# Shaping a minibinder against pyridoxal reductase

A site built largely from loops poses an awkward chemical problem: greasy and polar groups lie side by side, and a binder must cover the first without stranding the second away from water. Here that site belongs to chloroplastic pyridoxal reductase (PLR1) from Arabidopsis thaliana.

Target sequence: CSNNTSNITTFKPLKLPLFWPWQKVKMGPLSVSPMGFGTWAWGNQLLWGYQTSMDDQLQQAFELALENGINLFDTADSYGTGRLNGQSERLLGKFIKESQGLKGKQNEVVVATKFAAYPWRLTSGQFVNACRASLDRLQIDQLGIGQLHWSTASYAPLQELVLWDGLVQMYEKGLVRAVGVSNYGPQQLVKIHDYLKTRGVPLCSAQVQFSLLSMGKEQLEIKSICDELGIRLISYSPLGLGMLTGKYSSSKLPTGPRSLLFRQILPGLEPLLLALSEIAKKRGKTMPQVAINWCICKGTVPIPGIKSVRHVEDNLGALGWKLTNDEQLQLEYAAKESPKSMIQNIFQTR

Starting binder: MKIRVEIRVESDDPEVLRYIALLIKWLVEEISKKYGVKVEVEIEERDGELRIRVEIEGDNPEALEKALEELLFRIMYLALEFGAEVEIRIERE

Computed backbone of the complex, before any changes:
Amino acid sequence: CSNNTSNITTFKPLKLPLFWPWQKVKMGPLSVSPMGFGTWAWGNQLLWGYQTSMDDQLQQAFELALENGINLFDTADSYGTGRLNGQSERLLGKFIKESQGLKGKQNEVVVATKFAAYPWRLTSGQFVNACRASLDRLQIDQLGIGQLHWSTASYAPLQELVLWDGLVQMYEKGLVRAVGVSNYGPQQLVKIHDYLKTRGVPLCSAQVQFSLLSMGKEQLEIKSICDELGIRLISYSPLGLGMLTGKYSSSKLPTGPRSLLFRQILPGLEPLLLALSEIAKKRGKTMPQVAINWCICKGTVPIPGIKSVRHVEDNLGALGWKLTNDEQLQLEYAAKESPKSMIQNIFQTR
Amino acid sequence: MKIRVEIRVESDDPEVLRYIALLIKWLVEEISKKYGVKVEVEIEERDGELRIRVEIEGDNPEALEKALEELLFRIMYLALEFGAEVEIRIERE
Repeated sequence: CSNNTSNITTFKPLKLPLFWPWQKVKMGPLSVSPMGFGTWAWGNQLLWGYQTSMDDQLQQAFELALENGINLFDTADSYGTGRLNGQSERLLGKFIKESQGLKGKQNEVVVATKFAAYPWRLTSGQFVNACRASLDRLQIDQLGIGQLHWSTASYAPLQELVLWDGLVQMYEKGLVRAVGVSNYGPQQLVKIHDYLKTRGVPLCSAQVQFSLLSMGKEQLEIKSICDELGIRLISYSPLGLGMLTGKYSSSKLPTGPRSLLFRQILPGLEPLLLALSEIAKKRGKTMPQVAINWCICKGTVPIPGIKSVRHVEDNLGALGWKLTNDEQLQLEYAAKESPKSMIQNIFQTR
Repeated sequence: MKIRVEIRVESDDPEVLRYIALLIKWLVEEISKKYGVKVEVEIEERDGELRIRVEIEGDNPEALEKALEELLFRIMYLALEFGAEVEIRIERE
């Protein structure tokens, strides 16, 4: 337009979020992509069939996520089966260090890790040392988020207070930019929030199983508390270990231990899987993209796994669009009408 | 009505096996209370292996299936959190 005074069509603002990777969301002092990626499969031979021959493809998948604006990567000090204990953190650190796109900017990646509440972690100093060990495996000086992996309240409540003090010390020592928790139920989440607040430490994230297969009353209450207290909910297992992908059926089960769980739950999921399929077809999307988009619509940051370049390509398609309110309600109704749902992690408290 | 489950958990670390055994004993009691079912557990540890036999019994078939689903998920998740290998067999009556 060569004239600012006439015939300019004003663009009516639409305030609908479209979940582009550059539209970061707040997580305490951090700005993270609306979706992150989890690294549970990295070193997990049992559930995910990890072999070291896959490392090059995993590195390519990591680079693809990074190139597309993903900056949140979630790992844990317990990730890796058998002799591969800690392998997930080692691989993530290697990929960050070797990335040409991050050369000189490795600290722009938000690394979230989790510290297992092992029974031999009985002092706050031992818990802080777990954080230092994670930093060593990752080859970085500071985590974005240090998370207590689960609560010990149900079986060792005195240990839990020690672990909470460990989180305070990690923060005060500058080992983490933010602290979070995983697998905390509604009551325990409020308790740690208040504990940390009196110590000058904000609780910035809570991570729980949250998906169309895990959205019961308790999970919704956790989400509500997070919203009220300014805590960002991170959704793990947004695809229900693969049940929401449409790749499996009662006659086509995954290999390994997931087959037993899928055999019991998949037959009860037809209403939800049909709703996912119908919406995916209507929108020109895949079922995983719809399921992940739903998690983002609920105000959570989902962390689907990185298993291959193809999986990352598909999962990135969950971004840049938004389910309508009617589509969200259709999915939620179908999920409630399905007689089966995922059971929560054993460590999730009340 | 009865469901029998045999679970084998393997790990190179005997402390992991002992911890898993402790958590399974706790889990079995919580499942029994939650679903109103009778649960019996026998745990043997030998040579890097935990062998667990669980018998779930009750009058409500829906409660039995929910108890089984929770047991299987939680045991699988425990084994994965601690890097242990798991084999599971289920026998229904």

All structures and binding outcomes here are computed predictions, not measurements. Each trial edits the parent sequence, meaning the best binder so far, and edited positions always belong to the binder.

## Helix 2 and the target's hydrophobic residues

Trial 1. What follows from L to W at position 80 and F to L at position 82, both in helix 2?

Prediction: The design scores far above the parent sequence, and both edits are kept. The starting binder cannot be placed reliably on the target, whereas now W80 lies against target W40 and L47, and L82 against target W150. Burying these greasy surfaces plausibly settles the helix, though neither edit can be credited alone.

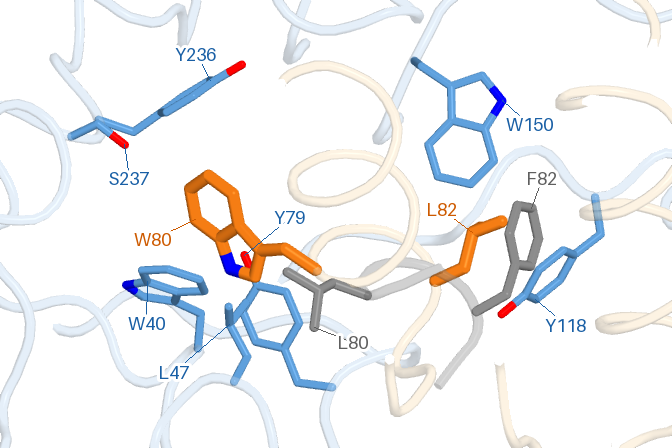
L to W at position 80 and F to L at position 82 near target W40, L47 and W150, with old side chains gray, new ones orange and target residues blue. Throughout, dashed lines are the polar contacts of just the one model drawn; some don't hold up in repeat predictions, and the text doesn't count them.

Trial 2. How does L to F at position 78 fare with W to L at position 80?

Prediction: It scores below the parent sequence and is dropped. Position 78 keeps target I346 but loses F347, while position 80 trades target W40 for L46. Binder E69 also loses its salt bridge to target K340, suggesting a shift along the helix.

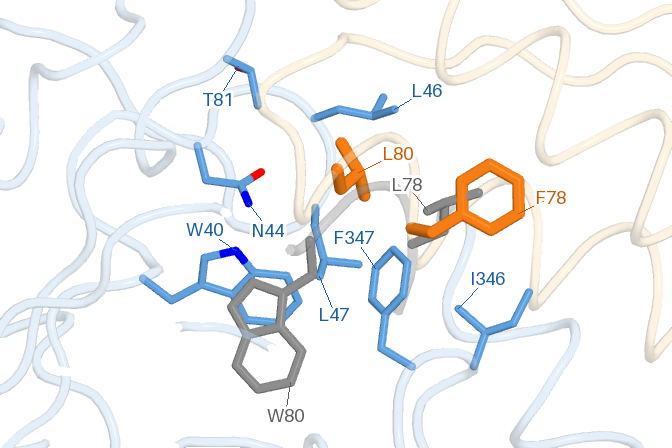
L to F at position 78 and W to L at position 80, with target W40, L46, I346 and F347.

Trial 3. What does F to W at position 73 do alone?

Prediction: Scoring far above the parent sequence, it is carried forward. This helix 2 residue retains target L261, I265, M342 and I343, adds L241, and hydrogen-bonds to Q264. The larger ring and its NH donor appear to suit a hydrophobic patch with a polar rim.

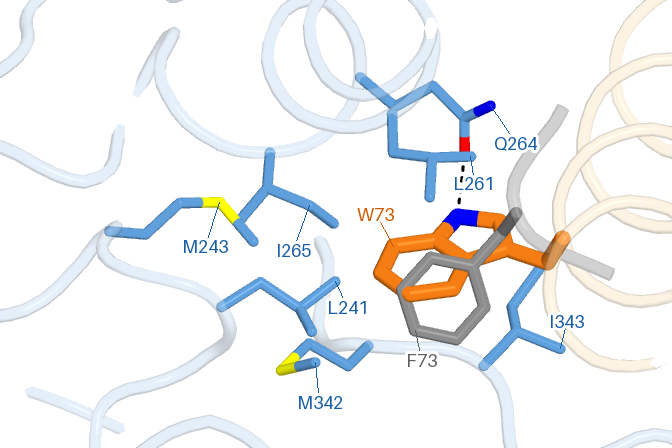
F to W at position 73 among target L241, L261, Q264 and M342.

## Both helices at the interface

Trial 4. What comes of R to E at position 18, W to F at position 73 and W to L at position 80?

Prediction: The result scores slightly below the parent sequence, which stays. Position 18, in helix 1, makes no lasting contact either way. F73 gives up target L241 and Q264, while L80 keeps target W40 but exchanges L241, R258 and L261 for L47.

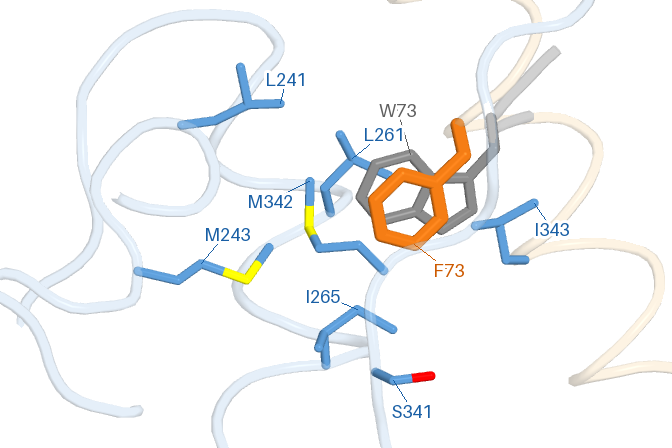
W to F at position 73 beside target L241, L261 and I343.

Trial 5. How does the binder respond to E to W at position 15, Y to V at position 19 and Y to H at position 77?

Prediction: It scores far below the parent sequence, with no reliable placement, and is discarded. Previously, E15 touched target W120, Y19 hydrogen-bonded to target W150 and Y155, and Y77 to target Q209. Tyrosine offers both packing and a hydroxyl, so either tyrosine could be a costly loss, but the three effects cannot be separated.

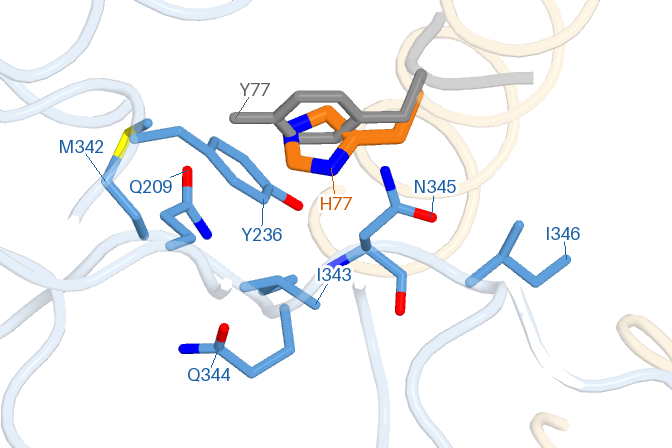
Y to H at position 77 near target Q209, Y236 and N345.

## The middle of helix 2

Trial 6. What if W to F at position 73 and W to L at position 80 accompany R to E at position 89?

Prediction: The variant scores about level with the parent sequence and is not adopted. Position 89, in strand 4, has no steady target partner before or after. F73 and L80 make the same contacts as in trial 4, so the tryptophan pair seems replaceable, despite the earlier gain at position 73.

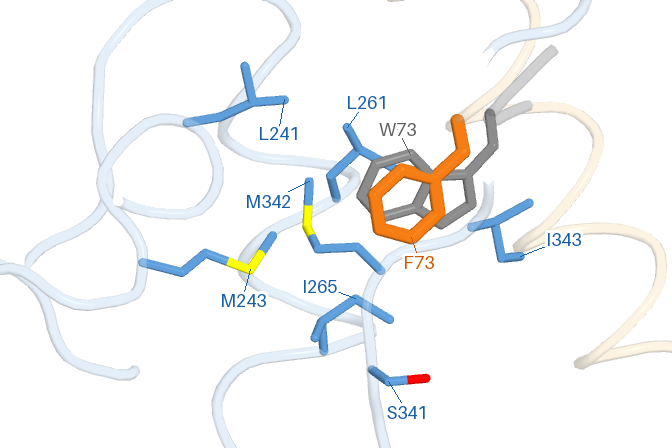
W to F at position 73 with target L261, I265, M342 and I343.

Trial 7. Where does W to F at position 73 with W to R at position 80 land?

Prediction: It scores roughly even with the parent sequence, which is retained. F73 holds target L261, M342 and I343. R80 keeps target W40 and adds Y236, perhaps because arginine's flat, charged end sits comfortably against aromatic rings.

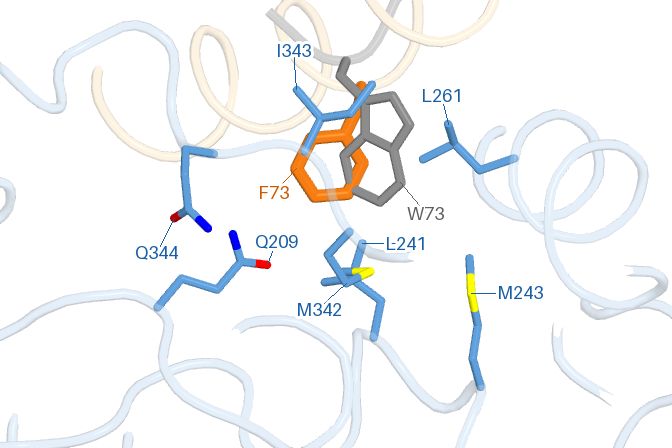
W to F at position 73 near target L261, M342 and I343.

Trial 8. What about Y to W at position 77, alongside W to F at position 73 and W to L at position 80?

Prediction: This combination scores below the parent sequence and is set aside. W77 gains target Y236 and a hydrogen bond to the I343 backbone, but loses tyrosine's bond to Q209. Since the other two edits cost little in trials 4 and 6, position 77 is the likely cause.

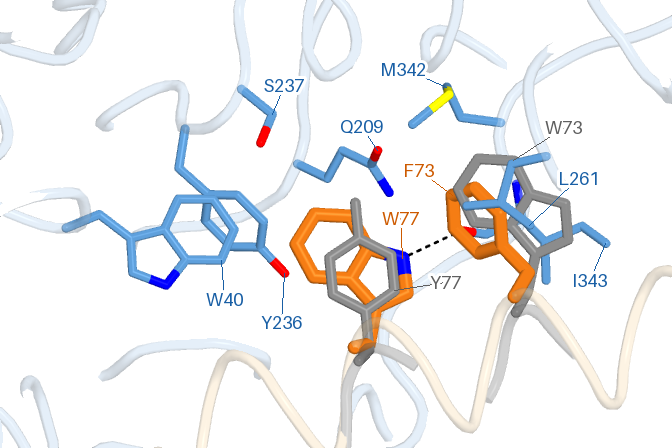
Y to W at position 77 and W to F at position 73, with target Q209, Y236 and I343.

## The early turns of helix 2

Trial 9. How does E to M at position 70 combine with W to F at position 73 and W to L at position 80?

Prediction: The trio scores above the parent sequence, and all three edits are kept. E70 only grazed target I343, whereas M70 packs against it. F73 again gives up target L241 and Q264, and L80 meets target W40, L47 and W48. Those two edits brought no gain in trials 4 and 6, which points to methionine's nonpolar fit with isoleucine.

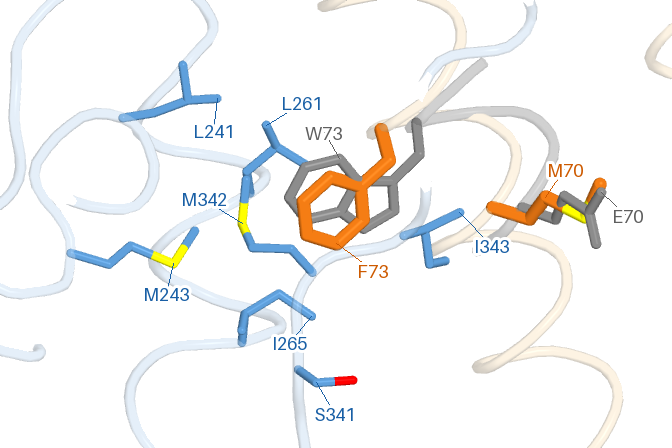
E to M at position 70 and W to F at position 73 near target L261, M342 and I343.

Trial 10. What results from E to Q at position 69 and M to E at position 70?

Prediction: The pair scores far below the parent sequence and is rejected. Neutral Q69 loses the salt bridge to target K340. E70 still touches target I343, but puts a charge beside a greasy side chain. Both changes may contribute.

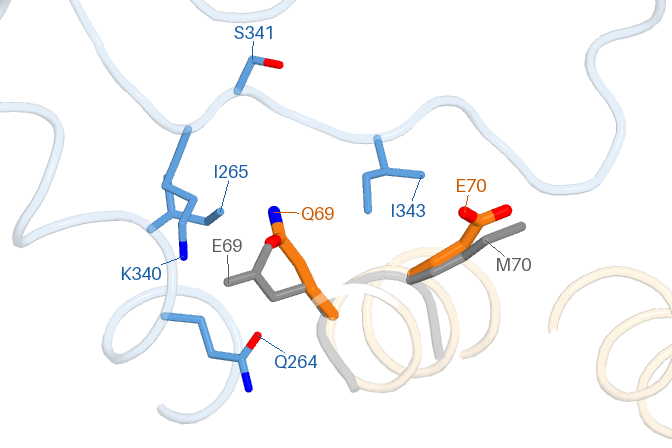
E to Q at position 69 and M to E at position 70, with target K340 and I343.

Trial 11. What is the effect of E to Y at position 65 with F to L at position 73?

Prediction: The design scores below the parent sequence, so neither edit stays. Y65 merely brushes target Q264, where glutamate made a hydrogen bond. L73 keeps target M342 and I343 but loses L261 and I265, suggesting that leucine is too small to span the patch.

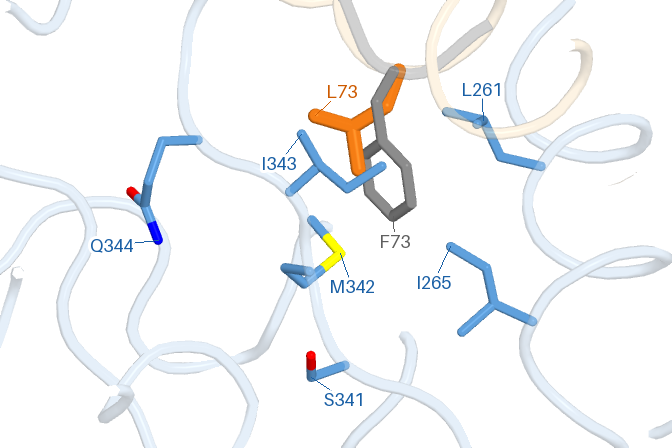
F to L at position 73 among target L261, I265, M342 and I343.

## Helix 1 and the target's loops

Trial 12. What happens with W to R at position 26 and L to I at position 80?

Prediction: The variant scores slightly above the parent sequence and replaces it. Position 26 leaves target I346 to hydrogen-bond with S154 and lie against Y155. I80 keeps only target L47, losing W40 and W48. The new polar contact may outweigh the reduced packing.

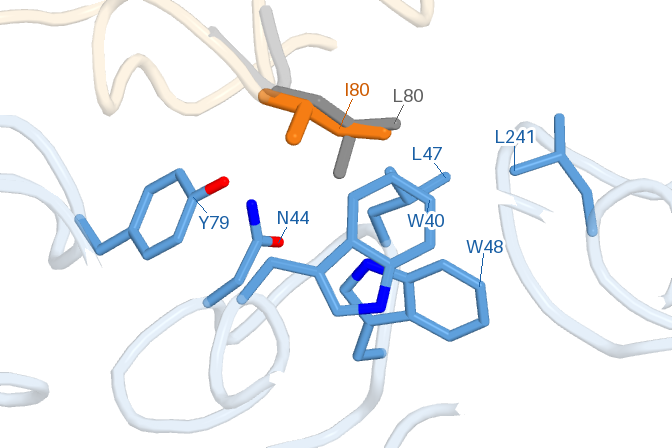
L to I at position 80 beside target W40, L47 and W48.

Trial 13. How does L to M at position 27 fare?

Prediction: It scores about level with the parent sequence and is not kept. Methionine rests on target I346, which leucine scarcely reached, but binder L82 loses target Y118, possibly offsetting the gain.

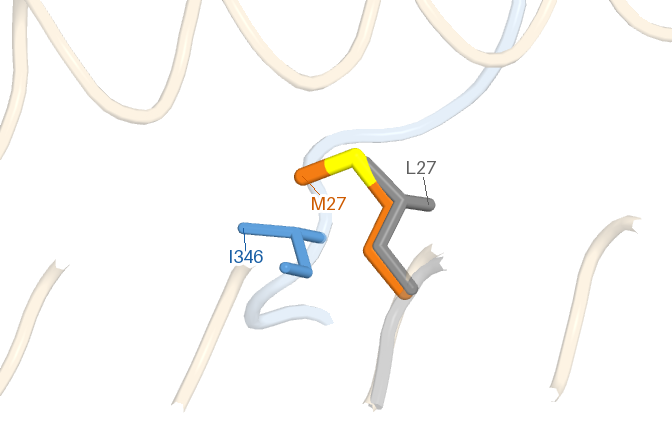
L to M at position 27 beside target I346.

Trial 14. And L to M at position 22?

Prediction: The parent sequence stays, as the two score much alike. M22 reaches target Y155, where leucine had no steady partner, while binder Y19 loses target Y118. An extra contact need not improve predicted binding.

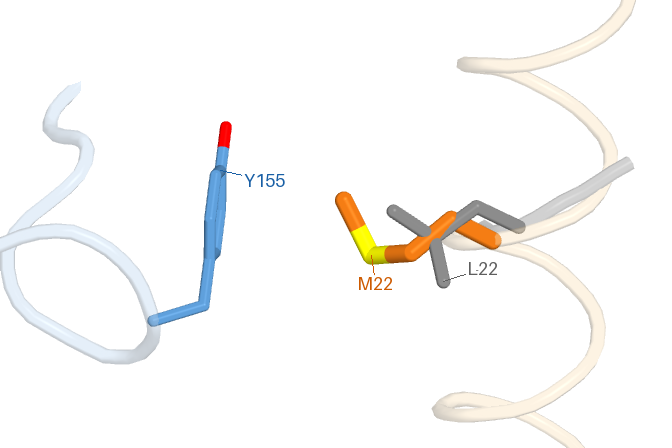
L to M at position 22 beside target Y155.

## Strand 4 and the helices

Trial 15. What does E to D at position 85, in strand 4, do?

Prediction: It scores on a par with the parent sequence and is left out. The shorter acid keeps hydrogen bonds to target T81 and the L46 backbone. It loses the bond to the Q45 backbone, which appears dispensable.

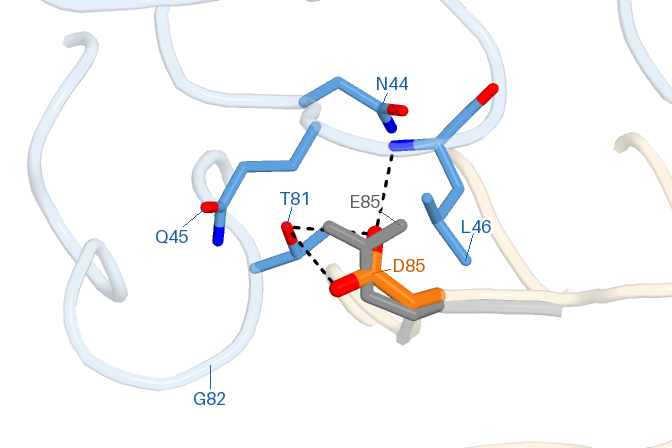
E to D at position 85 near target Q45, L46 and T81.

Trial 16. What follows from R to W at position 26, M to A at position 70 and I to L at position 80?

Prediction: The design scores below the parent sequence and is dropped. W26 regains target I346 in place of S154 and Y155, and L80 regains target W40 and W48, undoing trial 12's slight gain. A70 hardly reaches target I343, which probably explains the further decline.

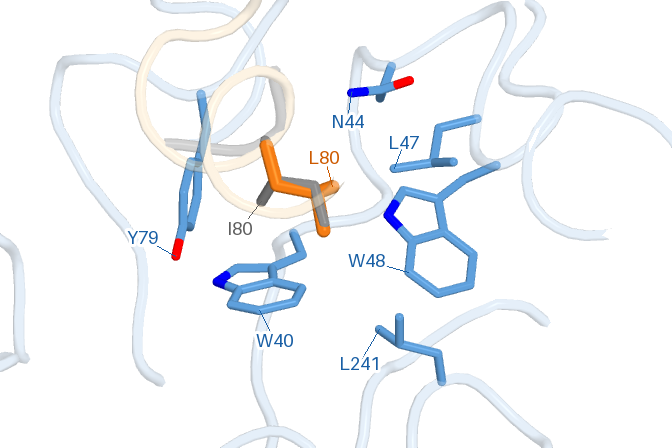
I to L at position 80 with target W40, L47 and W48.

## The whole interface

The best design comes from trial 12. It scores far above the start, has a confidently predicted interface, and differs by carrying R26, M70, I80 and L82.

Final binder: MKIRVEIRVESDDPEVLRYIALLIKRLVEEISKKYGVKVEVEIEERDGELRIRVEIEGDNPEALEKALEMLLFRIMYLAIELGAEVEIRIERE

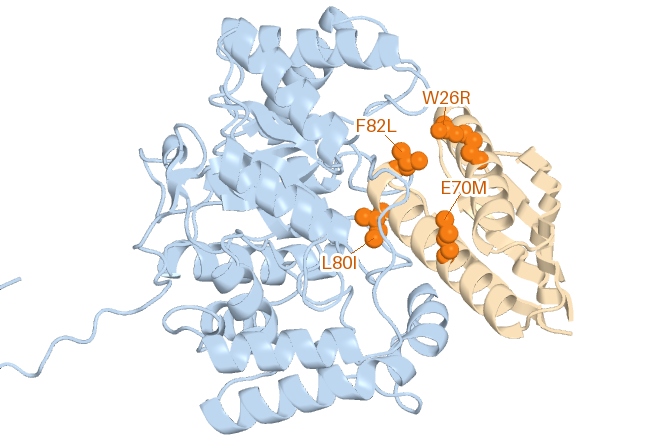
The final complex, with the target pale blue, the binder pale orange and side chains that differ from the start as orange spheres.

The predictions favor a helix 2 that combines nonpolar packing with well-placed polar groups. It carries an aromatic ring at position 73 spanning target L261, M342 and I343, methionine at 70 against target I343, and leucines at 78 and 82 against target I346 and W150, respectively. Binder E69 pairs with target K340, and Y77 hydrogen-bonds to target Q209 and S237. Binder E81 bonds to target H149, N183 and N345, though no trial tests it.

On helix 1, the favored design sets Y19 among the target's aromatic rings and R26 by target S154. Position 80 accepts several sizable side chains, depending on context, and position 85 takes either acid. Judging from combined edits, the predictions disfavor replacing the tyrosines at 19 and 77, neutralizing position 69, enlarging 78, or shrinking 70 to alanine or 73 to leucine.